The starting design is a 73-residue minibinder of three helices, which lays its first two against a cystatin domain-containing protein from teleost fish. Nothing here was measured in a laboratory: the structures and the effects on binding all come from a model.

The target sequence is: MGLKTLLLVPLLTVLEGGLADGHHPGRSMPGSPYNISQDDSGLQQVVLDAAYRYNNQSNDAFLFRASAIHRAQRQIVKGVRYIVDFDISRTVCRKRDNSNLSNCDFQPVGRLHQTFQCHIELWTIPWLNETVTQVFLCKP

The starting binder is: MEEKKEKLLDTIEELMKKGQKLISEKKNINETEKIMYNLAPLYVKIERDDYDVEEFAKILKEAFKEIEELKKQ

Predicted structure:
């Protein structure tokens, strides 16, 4: 049954034909993750928020922020899911100064330079203003 | 009631599959994502019986036209 037939006939006269495939509990919207650009604004916000969360849990004197994105995927289902592999690196901004993280320069090569590899999977429902972090791990 | 609901859900699922195929072919990714993004909240509303059959059918008909046009490009 083609999409054209489904839109034109069944939506207006569906009761007549019994076209319904049976209801299945747990019926779900199809979707597979696909790669997205590093410049994607939604991705940049996800990584920025991840950095804020990392810093809230960290005892480091300096703020960390994303320094590289290695792989980023988005999945459109009943909401928007992100799957991101990225690096987070120490900046020159001190945690107590509450600086705008996006403006913080990275530490130069040397003793204070530090990078961790992070993986985050989160699900956001923009029209409900809800976000659920499913996985967030960083390796020292 | 249930038959109309199932048809609306079937239609959205089909449109999502077509959109995913366009994305996999790297065709009109931004435009395709916009369509798919707008379909997601409709799916949730239909699941919750929070929908008007005629209104949603019109929205899905336009989404179908948009997807078919993107396929031609």

On helix 1, the binder's E6, D10 and E13 form salt bridges with target R27, while Q20 hydrogen-bonds to the target backbone. Helix 2 covers target M29, I76, V80 and W127, with salt bridges to R74 and K78 toward either end. Each candidate is built on the working design, the best so far, which at first is this one. Mutations always refer to the binder.

What does T11P/F64M do, given that neither T11 in helix 1 nor F64 in helix 3 keeps in contact with the target? It underperforms in silico, and the model cannot place the binder with confidence. Proline may disrupt helix 1, though replacing F64 could also disturb the fold.

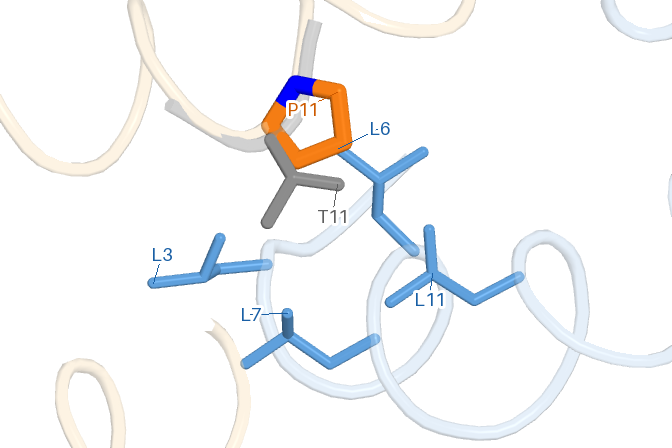
T11P is shown with target L3, L6, L7 and L11, with the old side chain gray, the new one orange and target residues blue. Throughout, dashed lines are the polar contacts of just the one model drawn; the description keeps to bonds found in a majority of the models.

How does K7A/E33F fare, when K7 has no steady partner but E33, on helix 2, hydrogen-bonds to target Y34, rests on I76 and pairs with R74? The calculation disfavors it and finds no reliable pose. Phenylalanine can supply neither the hydrogen bond nor the charge, which is a plausible cause.

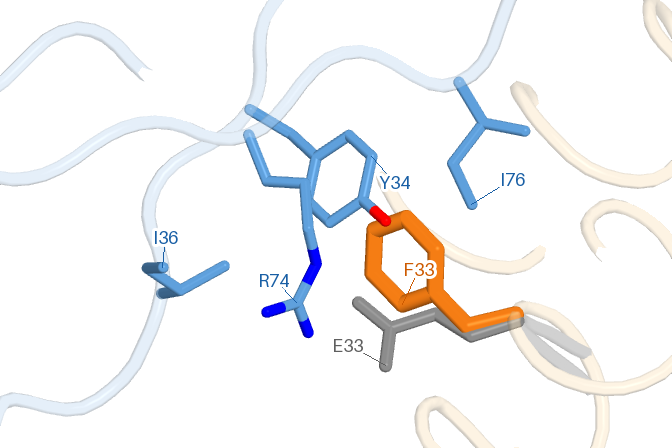
E33F is shown with target Y34, I36, R74 and I76.

Binder M36 in helix 2 leans on target I76, while L60 in helix 3 lies outside the interface, so what follows from M36V/L60E? The modelled interaction gets weaker, and the binder's placement becomes uncertain. Valine may be too short to reach I76, or glutamate may unsettle the bundle by putting a charge where leucine was.

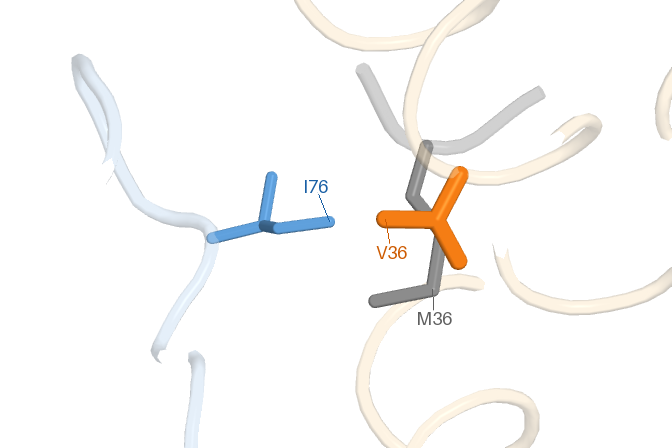
M36V appears beside target I76.

What about L8Q/L39F, where L8 in helix 1 makes no lasting contact and L39 in helix 2 only grazes target M29? This pair is expected to reduce affinity. There is no trustworthy complex to inspect, but a polar glutamine or a bulky ring could upset the packing between helices.

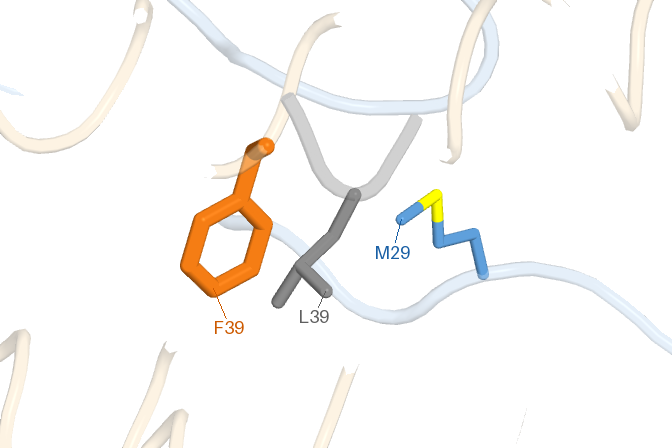
L39F appears beside target M29.

On helix 1, D10 pairs with target R27 and S24 has no regular partner; what happens with D10K/S24D? The candidate underperforms in silico, with no dependable binding geometry. Lysine beside arginine probably turns attraction into repulsion, although the mutations are not tested apart.

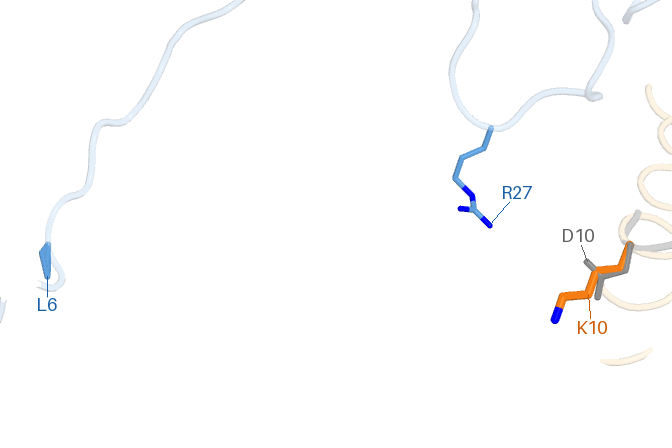
D10K is drawn with target L6 and R27.

How does the model treat E6R/E33D, which reverses another charge paired with target R27 and shortens the acid that meets target Y34, R74 and I76? The modelled interaction weakens, and no clear pose emerges. The new arginine may repel R27, and aspartate may fall short of partners that glutamate reaches.

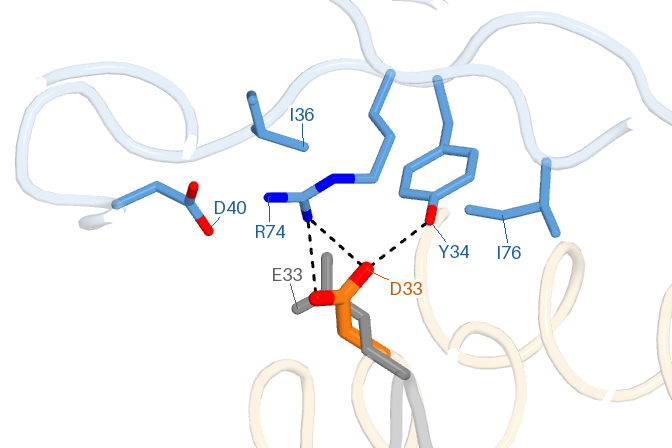
E33D is drawn with target Y34, I36, D40, R74 and I76.

What comes of K7F/E13M, given that K7 stays off the target while E13, also on helix 1, touches target P30 and forms a salt bridge with R27? It is disfavored by the calculation, so the starting sequence remains the working design. The binder is not placed convincingly, perhaps because methionine cannot preserve the salt bridge.

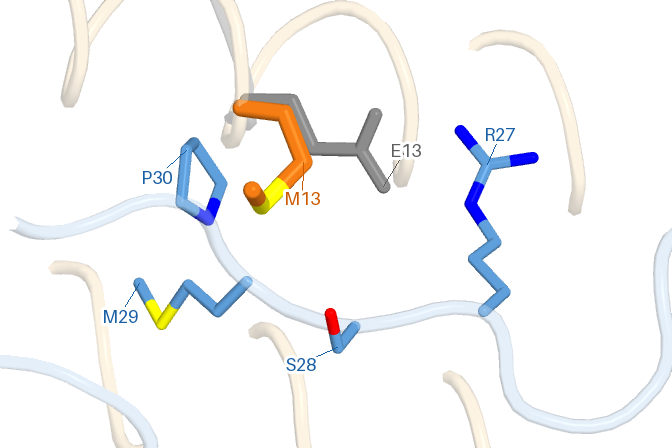
E13M is shown with target R27, S28, M29 and P30.

On helix 2, Y37 lies against target V80 and P126, and P41 against W127, so what does Y37I/P41Y bring? It outperforms the working design in silico by a wide margin, and both mutations are carried forward. In a shifted pose, I37 keeps V80 and P126 and adds target I76, while Y41 meets W127. Isoleucine may fit this hydrophobic patch better, and tyrosine offers tryptophan a broad ring while probably making helix 2 more regular than proline does. The credit cannot be divided between them.

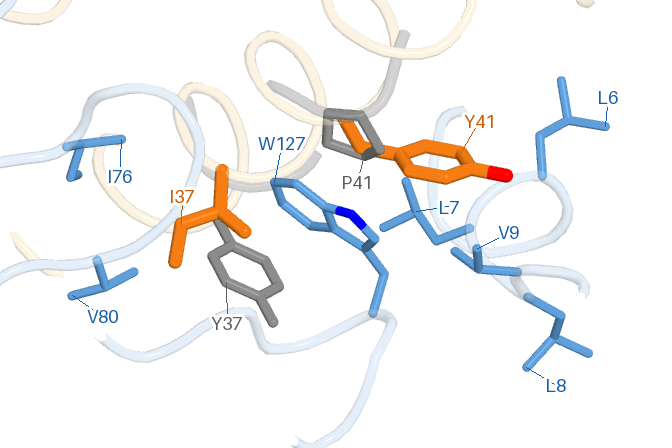
Y37I/P41Y is shown with target residues including I76, V80 and W127.

Binder L9 now touches target H24 and R27, with a backbone hydrogen bond to the latter, and D10 still pairs with R27; how does L9F/D10N compare? The modelled interaction gets stronger, and this becomes the working design. As the binder moves, F9 lies against R27, and both N10 and binder Y43 hydrogen-bond to that arginine. Binder E13 loses its packing against R27, as M16 does against target P30. An aromatic ring may suit the flat end of arginine, and a neutral amide can engage it without the repulsion expected of lysine.

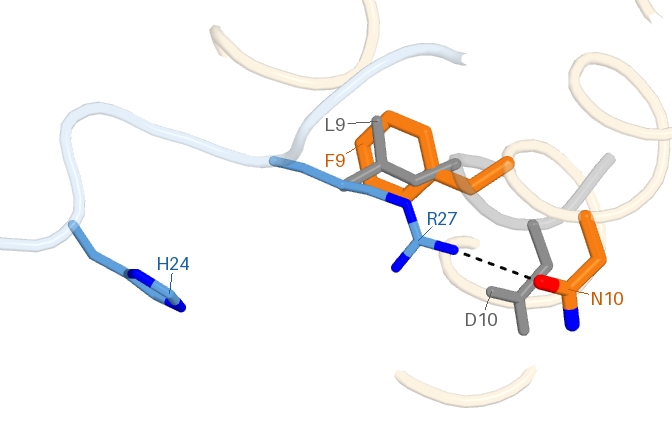
L9F/D10N appears with target H24 and R27.

What is the effect of the conservative pair F9Y/I23L on helix 1, where F9 contacts target R27 and I23 contacts target Y34? The calculation disfavors it, and it is dropped. The pose shifts but both new residues keep the same partners, so the contacts do not explain the result.

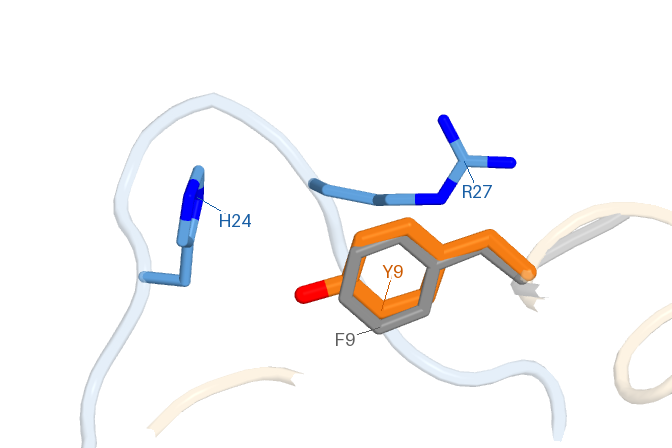
F9Y appears with target H24 and R27.

Neither S24 in helix 1 nor T32 in helix 2 holds a steady target contact, so where does S24D/T32V lead? It is expected to enhance affinity, and both mutations join the working design. The pose changes, yet neither new residue engages the target, which suggests an indirect effect, perhaps on helix packing. S24D also accompanied D10K in an unsuccessful candidate, a reminder that a pair's outcome need not apply to each member.

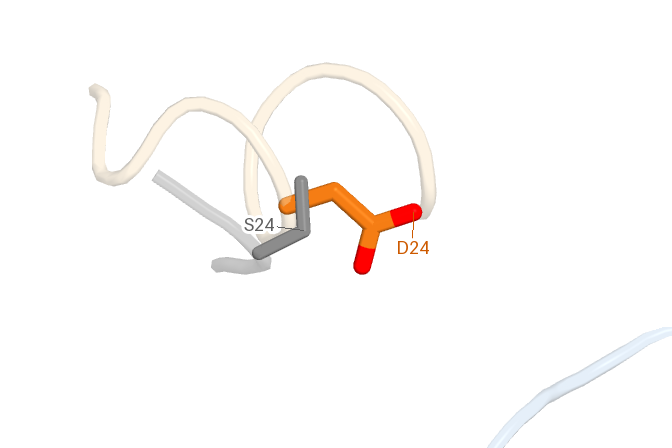
S24D is shown with no target residue near enough to draw.

What happens with Y41L/Y43R, when Y41 rests on target W127, and Y43 touches target R27, M29 and K78 while hydrogen-bonding to R27 and the S28 backbone? The modelled interaction becomes far weaker, and both tyrosines stay. No credible pose is found. Leucine gives up the ring beside W127, and arginine at position 43 would bring positive charge between R27 and K78; either could be responsible.

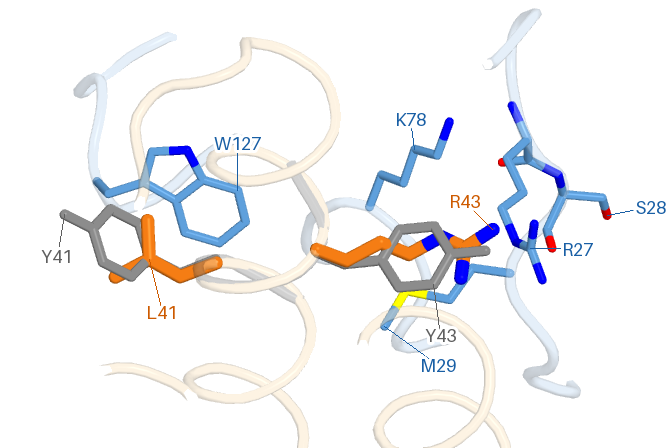
Y41L/Y43R is drawn with target R27, S28, M29, K78 and W127.

Binder E13 pairs with target R27 and touches P30, while I37 covers target I76 and V80; how does E13F/I37V turn out? It underperforms badly in silico and is set aside. F13 contacts R27 and P30 without the salt bridge, and V37 reaches only I76. In the altered pose, binder M16 and Q20 gain packing on target P30 and G31, but binder Y43 loses its hydrogen bonds and A40 leaves target M29. The missing charge, as with E13M, and the shorter reach at position 37 are both plausible causes.

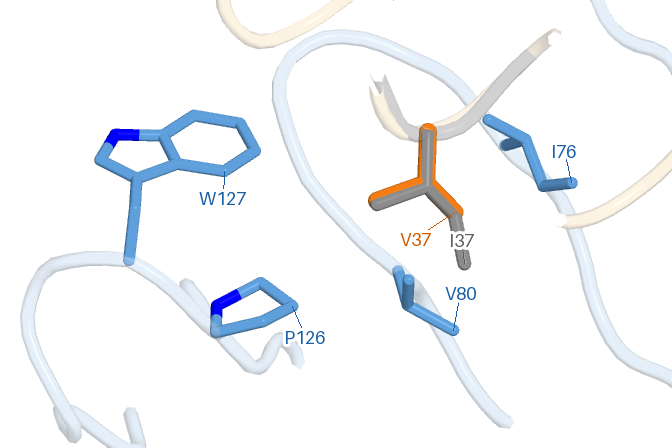
I37V is drawn with target I76, V80, P126 and W127.

What does I23M/E47K do, given that I23 meets target Y34, and E47 on helix 2 pairs with target K78 and hydrogen-bonds to the R27 backbone? It is expected to reduce affinity sharply and is not kept. The model cannot settle on a complex, possibly because the new lysine repels K78, though methionine may contribute.

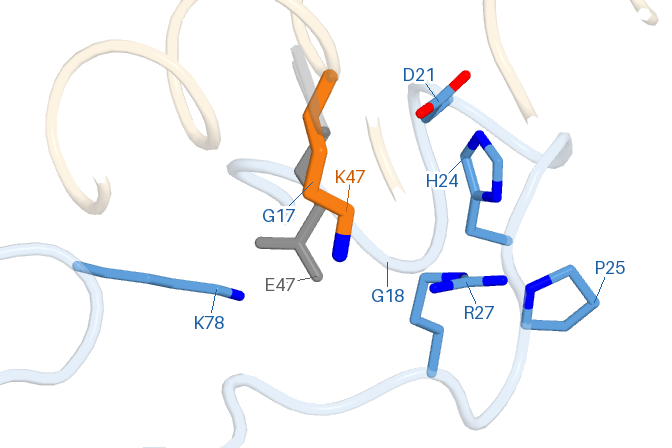
E47K is shown with target residues including D21, H24, R27 and K78.

How does M1D/I59K compare, with M1 at the binder's tip and I59 in helix 3 both lacking stable target contacts? The calculation finds essentially no difference, and the working design stands. Neither new residue joins the interface, and binder E47 gains some packing against target K78 to no evident benefit.

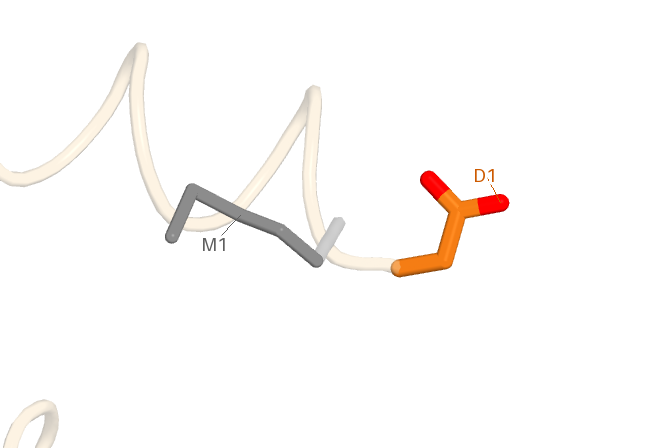
M1D is shown with no target residue within drawing range.

Binder E6 forms a salt bridge with target R27, and Y41 lies on target W127, so what results from E6Y/Y41V? The calculation strongly disfavors it, leaving the working design unchanged. Y6 only brushes R27, while V41 still touches W127. Binder M16 and I37 gain contact with target P30 and W127, respectively, but binder A40 loses target K78, V44 loses W127, and Y43 loses its bond to the S28 backbone. The lost salt bridge and the smaller side chain at position 41 may both matter.

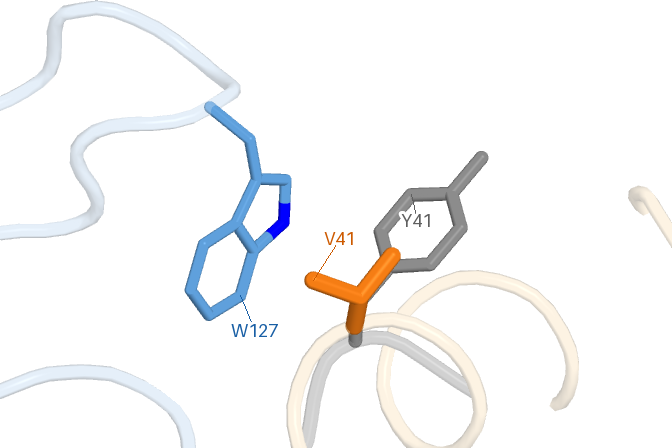
Y41V appears beside target W127.

The best design overall carries L9F/D10N/S24D/T32V/Y37I/P41Y. It far outperforms the start in silico, and its interface is predicted with confidence.

Its sequence is: MEEKKEKLFNTIEELMKKGQKLIDEKKNINEVEKIMINLAYLYVKIERDDYDVEEFAKILKEAFKEIEELKKQ

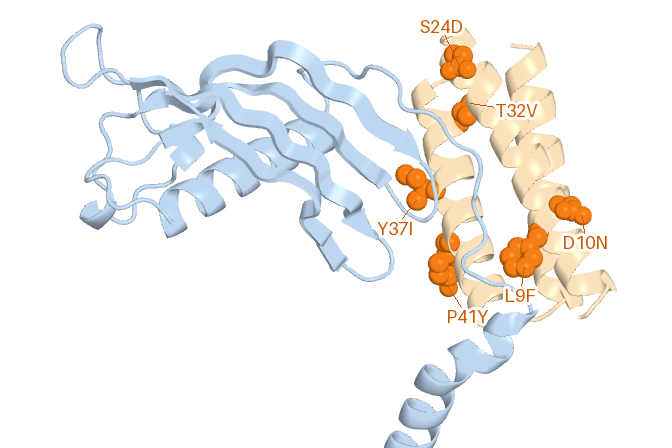
The whole final complex is shown with the target pale blue, the binder pale orange and the side chains that differ from the start as orange spheres.

Against this target, the predictions favor a binder that surrounds target R27 with acids at positions 6 and 13, phenylalanine at 9, and neutral hydrogen-bonding groups at 10 and 43. Farther along helix 1, binder M16 covers target M29 and I76, K17 touches P30, Q20 bonds to the S32 backbone, and I23 meets Y34.

On helix 2, they favor a hydrophobic middle: methionine at 36 against target I76, isoleucine at 37 against I76 and V80, and tyrosine at 41 against W127, supported by binder A40 and V44. Glutamates flank this patch, at 33 for target Y34 and R74 and at 47 for target K78. Away from the interface, aspartate at 24 with valine at 32 is also favored.

Because the mutations come in pairs, each single preference is an inference. With that caution, the predictions argue against positive charges facing target R27 or K78, against replacing the interface glutamates, against smaller aliphatic side chains at 36, 37 or 41, and against changes likely to disturb the bundle, such as proline within a helix.